# Fitting a nanobody to a helix and strand of TonB

The site on Protein TonB from Sphingomonadales posed a mixed chemical problem. A helix and a neighbouring strand offered hydrophobic side chains to cover and backbone groups to hydrogen-bond, with positively charged lysines and arginine close by. A nanobody had to accommodate all of these at once.

Target sequence, possibly a single domain: MEGWPHKIAIAAVLAFGFGGAAQASDWKSTVTRLIAAQHSYPRSAQVRGDEGTARVRISVDAGGKITGVELVEPTASQILNREAMRIPQKIGTVPPPPGGPTKLVIPIVWKLT

Starting nanobody: QLQLVESGGGLVQAGGSLRLSCTASGFLTWMGWFRQGPGKEREFVASIYVALDRTYYADSVKGRFTISRDNAKNTLYLQMNSLKSEDTAVYYCAAADAIGRVPLRRPEDYSYWGKGTRVTVSS

Structure prediction before any mutation:
């Protein structure tokens, strides 16, 4: 929490609303936006024509620290698998989950046009 | 389980307008609209990449249709203007939770679907 810049608090749109599902949806949306911002296609994977979808489980503690990253469904590409694991590690910390510690599975996709 | 419910379909004259709604129990990374005309396969209409707030359209609807959303209501919209008879179809809301750089345009890219709402454009 203390490692967060004050701009991250702005990105967490606080609805003092009464729906727990709406707050959880907003939180997941914010986390996926942070992950999408870090998405990159490694050049070596592009040159080889590597494509695929990796499913990554991210464990988040009550304060928003990413405490675990698990590759639950790898691609056929070790290059893409390493990138899938690196993306959440680059983020490190997200906004605190409104329901306390949680896990989130994120499918990360690499496709050539 | 994500729930998607479309509404707003109906009968409309050619040249007219109609707005479809899709109420969701929550948004995923990709929200989109597909349609299936009589005797045809389900085809892409429009999508929004929620994570980066980017929109994409099939060539056949560009300039006439607008996809949008209301986060507070968890509702996706499709504003359809200048409707033509070939726009007659069942329209489906769809969602996918994938993070990437290439737009998801195929029905098999989407994991969750509504039951559809019928739009009929008469001449």
């Amino acid at each position: 929490m203390e490692g967060w810049p004050h701009k991250i608090a702005i990105a967490a749109v606080l609805a003092f609303g009464f729906g727990g599902a709406a707050q959880a949806s907003d939180w997941k949306s914010t986390v996926t936006r942070l992950i999408a911002a870090q998405h990159s296609y490694p050049r070596s994977a592009q040159v080889r024509g590597d494509e695929g979808t990796a499913r990554v489980r991210i464990s988040v503690d009550a304060g928003g620290k990413i405490t675990g990253v698990e590759l639950v469904e790898p691609t056929a590409s070790q290059i893409l698998n390493r990138e899938a694991m690196r993306i959440p590690q680059k983020i490190g910390t997200v906004p605190p989950p409104p329901g306390g510690p949680t896990k989130l599975v994120i499918p990360i996709v690499w496709k050539l046009t | 389980q994500l729930q998607l419910v479309e509404s707003g379909g109906g009968l409309v004259q050619a040249g007219g307008s109609l707005r479809l709604s899709c109420t969701a129990s929550g948004f995923l990374t990709w929200m989109g609209w597909f349609r299936q005309g009589p005797g045809k396969e389900r085809e892409f209409v429009a999508s929004i990449y929620v994570a980066l707030d980017r929109t994409y359209y099939a060539d056949s609807v560009k300039g006439r249709f607008t996809i949008s959303r209301d986060n507070a209501k968890n509702t996706l919209y499709l504003q359809m203007n200048s409707l033509k008879s070939e726009d007659t179809a069942v329209y489906y809301c769809a969602a996918a939770d994938a993070i990437g750089r290439v737009p998801l345009r195929r029905p098999e890219d989407y994991s969750y679907w509504g039951k559809g709402t019928r739009v009929t454009v008469s001449s």

All structures and binding effects described here were computed, and none was measured in a laboratory. Residues are numbered sequentially along each chain, without an antibody numbering scheme.

## 1. G100V/E108S

In the starting binder, Gly100 only grazed target His39 and Val109, and Glu108 had no stable contact. Under G100V/E108S, interaction with the target was predicted to be strongly favoured, and this design became the running best.

Val100 packed against target Val109 and Lys111, while Ser108 found no lasting partner. Binder Phe27 settled onto target Lys28, Ser29 and Thr32, and binder Asp97 lost its salt bridge to Lys28. Valine plausibly filled space that glycine had left open, though this design could not separate the substitutions.

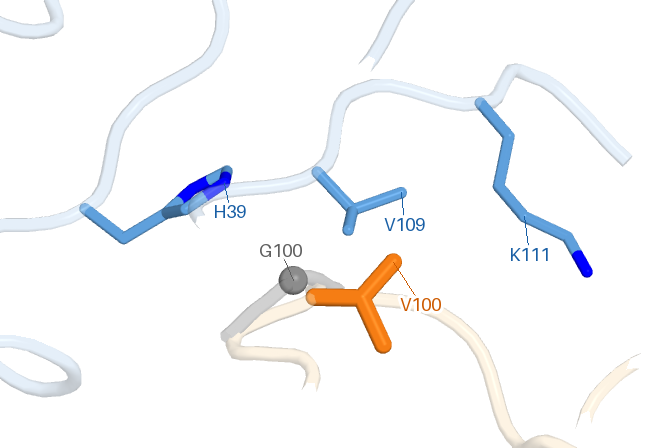
G100V is shown with the old residue in gray, the new one in orange, and target His39, Val109 and Lys111 in blue. Each close-up shows one of several predicted models, with close polar atoms joined by dashes; the description keeps to bonds found in a majority of the models.

## 2. V100G

Binder Val100 rested on target Val109 and Lys111. When introduced into this binder, V100G impaired predicted binding, so valine stayed.

Glycine again barely reached target His39 and Val109, and binder Phe27 lost its helix contacts. Since Ser108 was retained, this comparison isolated a benefit from valine, probably through packing and its preference for an extended backbone.

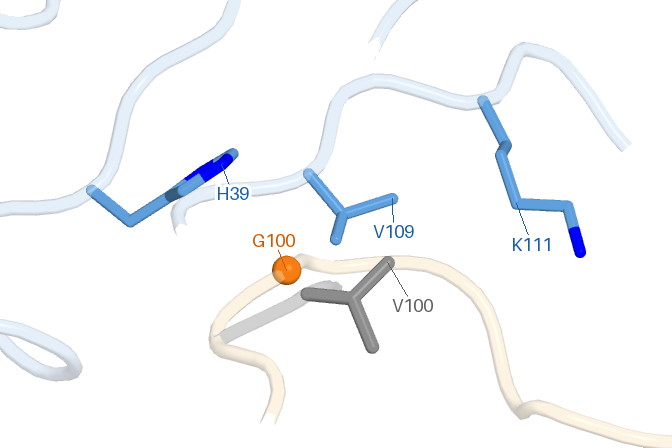
V100G is shown with target His39, Val109 and Lys111.

## 3. L52W/D97R

Binder Leu52 touched target Ala36, and binder Asp97 touched target Pro107. If L52W/D97R was introduced, binding was expected to weaken greatly, and the pair was dropped.

No reliable pose emerged. Either larger side chain might have crowded the interface, and arginine added positive charge near a basic surface.

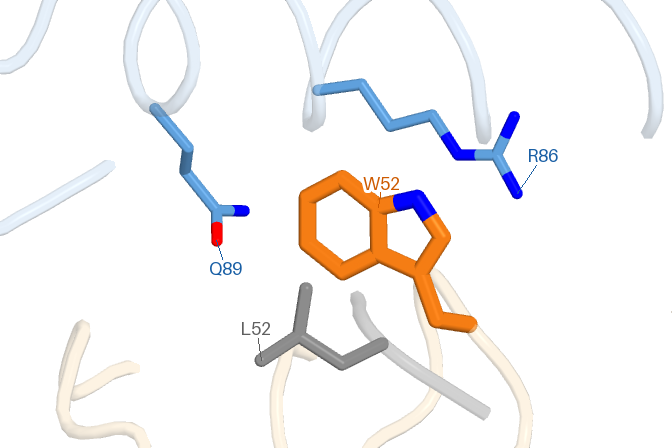
L52W is shown with target Arg86 and Gln89, the old binder overlaid on the new pose.

## 4. I99V

Binder Ile99 nestled among target Thr32, Ile35, Ala36, His39 and Ile106, and its backbone hydrogen-bonded to that of target Pro107 and Val109. The binder bearing I99V was predicted to engage the target far less tightly than the running best, and was discarded.

Its placement was uncertain. Valine is just one carbon smaller, which suggested that the space between helix and strand needed precise filling.

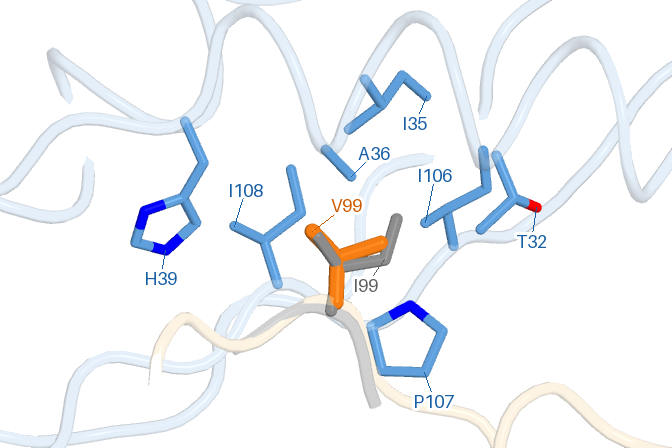
I99V is shown with target residues including Thr32, Ile35, Ala36, His39 and Ile106.

## 5. D109A

Binder Asp109 formed a salt bridge with target Lys111. Under D109A, the modelled interaction was strongly disfavoured, so aspartate remained.

The complex had no dependable geometry. Alanine cannot pair with lysine, and that ion pair may have helped to orient the binder's long loop along the strand.

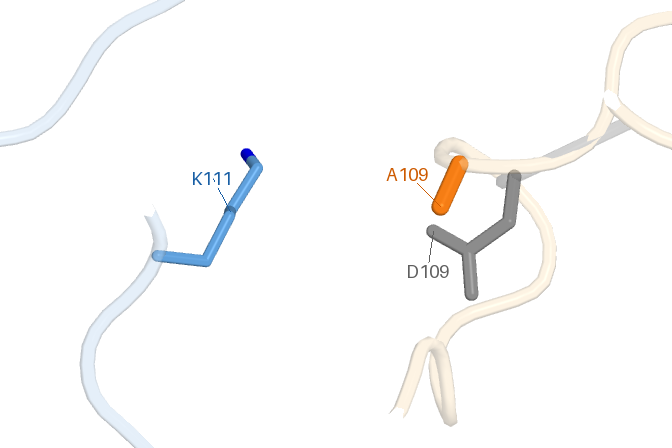
D109A is shown with target Lys111.

## 6. F27L/D97L

Binder Phe27 lay across target Lys28, Ser29 and Thr32, while binder Asp97 met target Pro107. Introducing F27L/D97L severely impaired predicted binding, and neither substitution was kept.

The binder could not be positioned with confidence. Loss of the aromatic face, the negative charge or both could have been responsible.

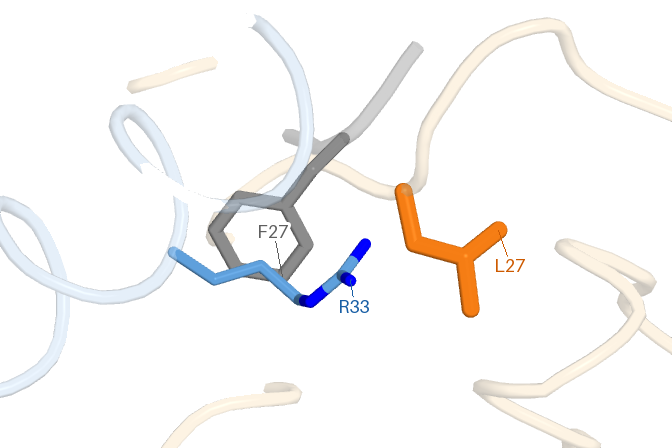
F27L is shown with target Arg33, the old binder overlaid on the new pose.

## 7. R101N

Binder Arg101 leaned on target His39 and hydrogen-bonded to its backbone. If R101N was introduced, binding was expected to improve, and this design became the running best.

Asn101 contacted target His39 and Tyr41 and hydrogen-bonded to the backbone of target Lys111. The short amide appeared to link the loops following the helix and the strand, outweighing a lost contact between binder Ala51 and target Thr32.

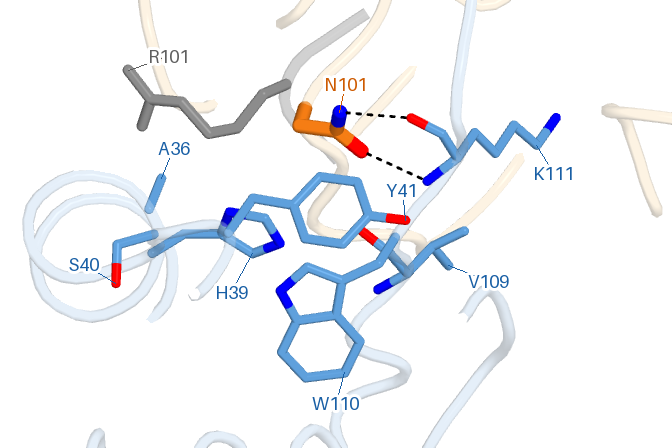
R101N is shown with target residues including His39, Tyr41 and Lys111.

## 8. N101S/V102I

Binder Asn101 bridged target His39, Tyr41 and Lys111, and binder Val102 touched target Lys111 and Thr113. The binder bearing N101S/V102I was computed to engage far less tightly than the running best, and was set aside.

Ser101 merely brushed His39, and Ile102 kept only Lys111, although binder Ala98 gained contact with target Val109. Serine was probably too short to replace the amide, but the bulkier isoleucine may also have contributed.

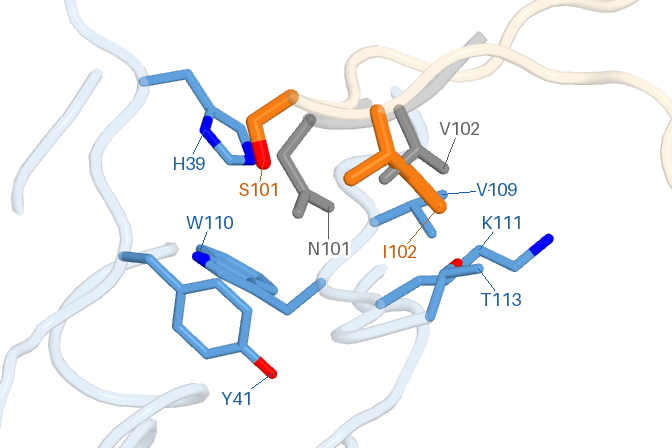
N101S/V102I is shown with target residues including His39, Tyr41, Lys111 and Thr113.

## 9. L28A/S111D

Neither Leu28 nor Ser111 of the binder touched the target consistently. Under L28A/S111D, interaction was predicted to be favoured, and both substitutions entered the running best.

The new residues also lacked steady contacts, though binder Ala51 regained target Thr32. The contacts did not clearly explain the gain. Altered loop shape or longer-range attraction to the basic site were possibilities.

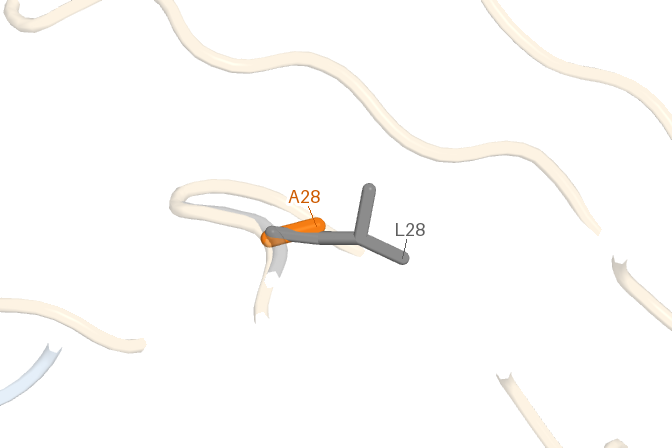
L28A is shown, with no target residue close enough to draw.

## 10. I99L/V100K

Binder Ile99 sat between the target's helix and strand, and binder Val100 now touched target Val109 alone. When introduced together, I99L/V100K greatly impaired computed binding, leaving the running best unchanged.

No trustworthy pose was obtained. Leucine changed the branching of a closely packed side chain, and lysine brought positive charge near target Lys111. Either might have unsettled the loop.

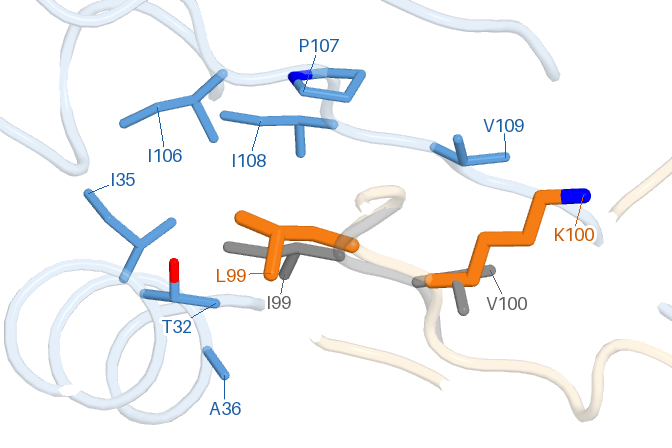
I99L/V100K is shown with target residues including Ile35, Ala36, Ile106 and Val109.

## 11. N101R

Binder Asn101 contacted target His39, Tyr41 and the Lys111 backbone. If N101R was introduced, binding was expected to weaken, so asparagine was retained.

Arginine hydrogen-bonded to the target His39 backbone and lay against His39 and Ser40, giving up Tyr41 and Lys111. This agreed with design 7 and suggested that reaching both target loops mattered.

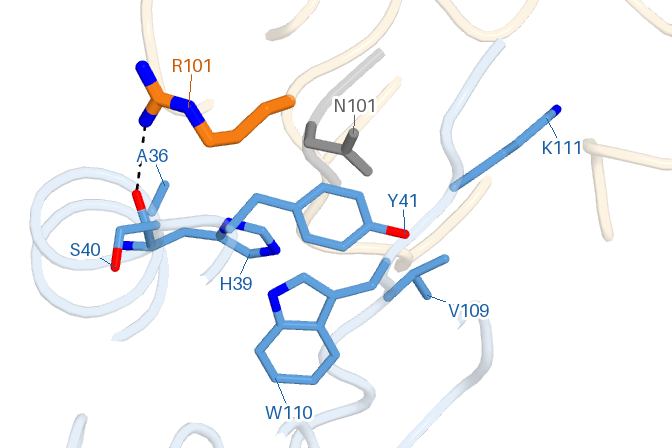
N101R is shown with target residues including His39, Ser40, Tyr41 and Lys111.

## 12. F27T

Binder Phe27 covered target Ser25, Lys28, Ser29 and Thr32. The binder bearing F27T was predicted to engage less tightly than the running best, and was not carried forward.

Thr27 made only a backbone hydrogen bond to Ser25. Binder Asp53 lost its salt bridge to target Arg33, and binder Asn74 its hydrogen bond to Ser25. A small polar side chain apparently could not replace a broad ring lying along the helix.

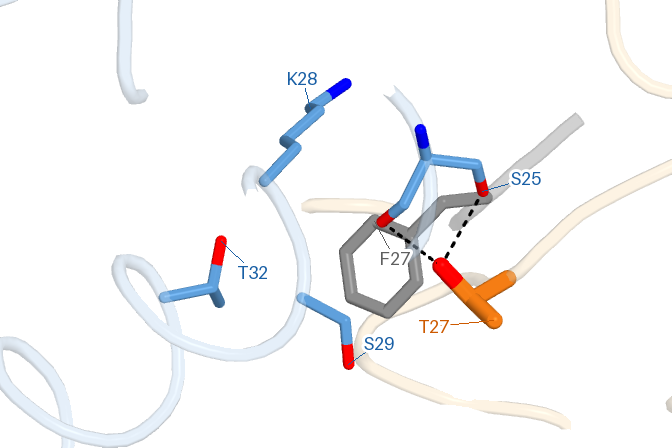
F27T is shown with target Ser25, Lys28, Ser29 and Thr32.

## 13. I99L

The side chain of binder Ile99 touched target Thr32, Ile35, Ala36, His39 and Ile106. Under I99L alone, the computed interaction was strongly disfavoured, and isoleucine stayed.

Leucine preserved the backbone hydrogen bonds and reached target Ile108, but lost Thr32 and His39. Binder Ala98 gained target Pro107, whereas binder Phe27, Thr29 and Ala51 each lost contact with part of the helix. The altered branching seemed to shift packing toward the strand at the helix's expense.

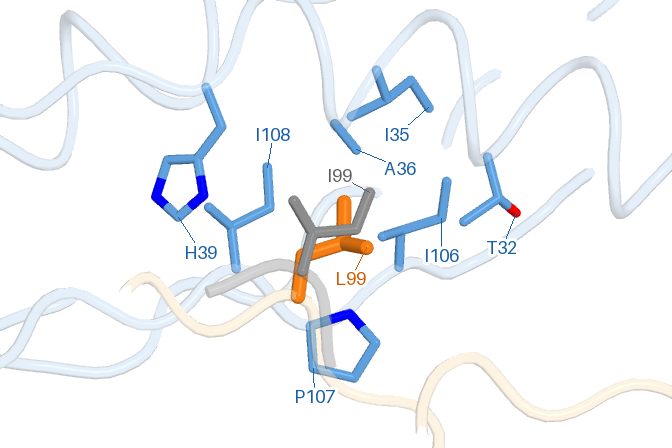
I99L is shown with target residues including Thr32, Ile35, His39, Ile106 and Ile108.

## 14. A51R/R106D

Binder Ala51 touched target Thr32 and made a backbone hydrogen bond to target Arg33, while binder Arg106 sat near the like-charged target Lys111. Introducing A51R/R106D sharply impaired predicted binding, and the pair was dropped.

The binding mode was unresolved. Arginine at 51 might have crowded the helix or repelled Arg33, but the effect of reversing the charge at 106 could not be separated.

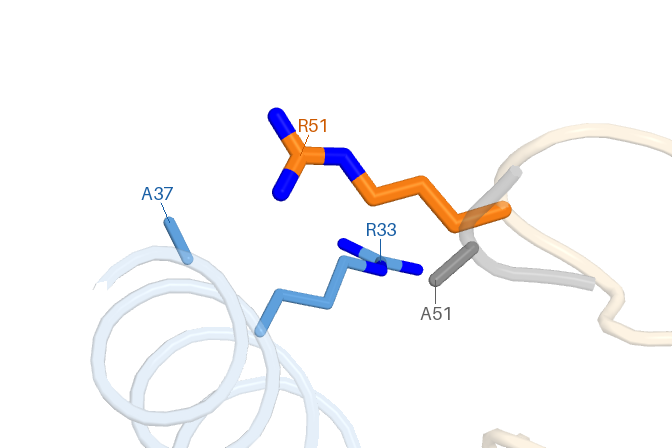
A51R is shown with target Arg33 and Ala37, the old binder overlaid on the new pose.

## 15. Y49F

Binder Tyr49 made only glancing contact with target Ala36. If Y49F was introduced, binding was expected to weaken greatly, so tyrosine remained.

Phe49 pressed against Ala36, and binder Leu52 moved from there to target Arg33. Binder Ala51 and Val100 gained packing, but binder Asp53 lost its salt bridge to Arg33 and binder Ile99 lost target His39. The hydroxyl may have organised neighbouring binder residues, although no hydrogen bond from it to the target was seen.

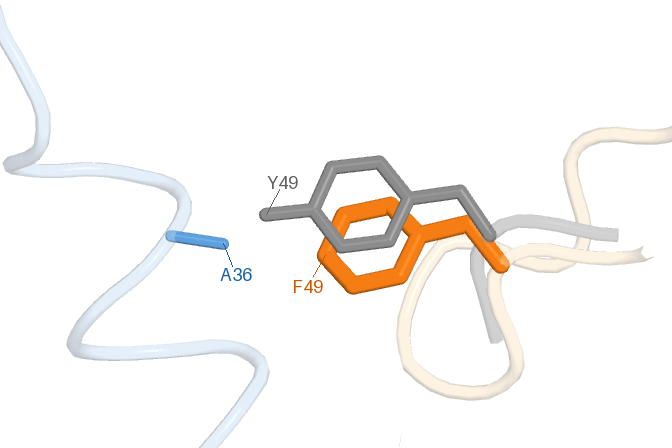
Y49F is shown with target Ala36.

## 16. D97H/N101Y

Binder Asp97 rested on target Pro107, and binder Asn101 linked target His39, Tyr41 and Lys111. The binder bearing D97H/N101Y was predicted to engage far less tightly than the running best, and was discarded.

No convincing arrangement was found. Tyrosine may have been too bulky for the amide's niche, though replacing the acid at 97 could also have contributed.

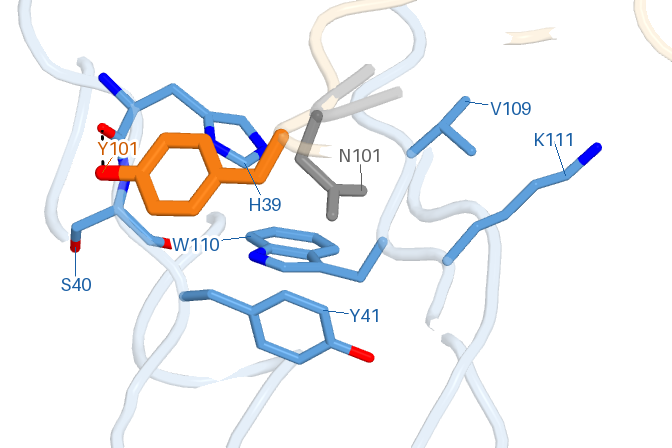
N101Y is shown with target residues including His39, Tyr41 and Lys111.

## 17. D97L

Binder Asp97 touched target Pro107. Under D97L alone, the modelled interaction was disfavoured, and aspartate was kept.

Leucine still met Pro107, but binder Phe27 lost target Ser25 and binder Asp53 lost its salt bridge to target Arg33. Negative charge perhaps suited the vicinity of target Lys28 even without a persistent salt bridge.

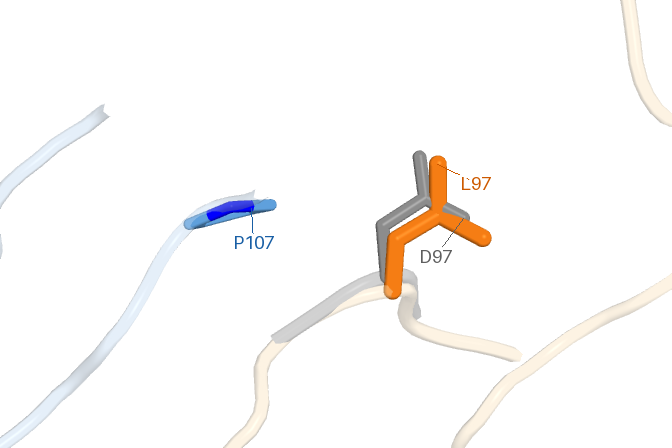
D97L is shown with target Pro107.

## 18. N101K

Binder Asn101 lay against target His39 and Tyr41 and bonded to the target Lys111 backbone. When introduced into this binder, N101K impaired predicted binding, and the running best stood.

Lysine touched His39 and hydrogen-bonded to the backbones of target Ala36 and His39. Binder Ala98 gained target Val109, but binder Leu52 lost Ala36 and binder Ile99 lost His39. Like arginine, this long cation apparently turned toward the helix end and left the loops unbridged.

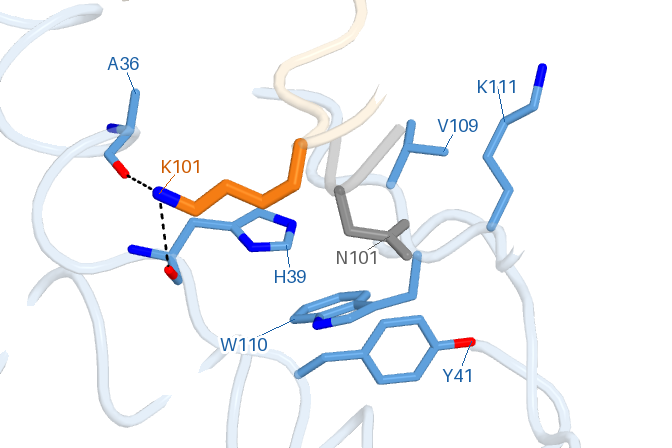
N101K is shown with target residues including Ala36, His39, Tyr41 and Lys111.

## The resulting binder

Design 9 was the best overall, carrying L28A/G100V/R101N/E108S/S111D. It was predicted to bind far better than the start, with a confidently modelled interface.

Final sequence: QLQLVESGGGLVQAGGSLRLSCTASGFATWMGWFRQGPGKEREFVASIYVALDRTYYADSVKGRFTISRDNAKNTLYLQMNSLKSEDTAVYYCAAADAIVNVPLRRPSDYDYWGKGTRVTVSS

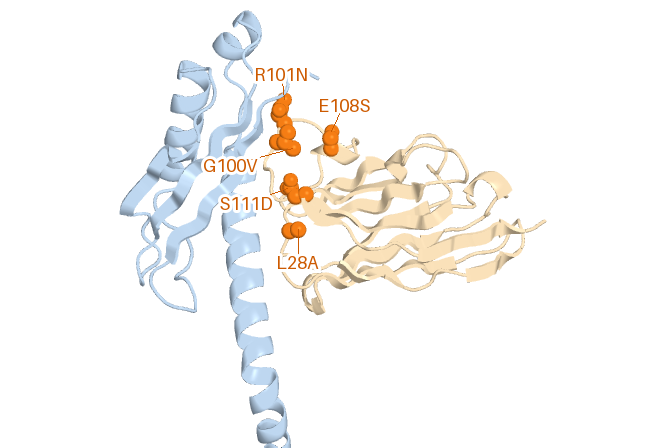
The final complex is shown with the target in pale blue, the binder in pale orange, and side chains that differ from the start as orange spheres.

The predictions favoured a binder centred on Ile99, with its backbone paired to the target strand and its side chain against the helix. Beside it, they preferred a compact hydrophobic Val100 on target Val109 and a short amide, Asn101, reaching target His39, Tyr41 and Lys111. Around this core, they favoured the binder's aromatic Phe27 along the helix, Tyr49 with its hydroxyl, and acidic Asp97 and Asp109, the latter paired with target Lys111. Binder Asp53 also paired with target Arg33 but was never substituted.

The predictions argued against even conservative replacement of binder Ile99 or Tyr49, and against glycine at 100, long cations at 101, threonine at 27 and loss of the acid at 97 or 109. Added bulk at 51 or 52 and added positive charge at 51, 97 or 100 also fared poorly, but only in paired substitutions, so those cautions were less certain.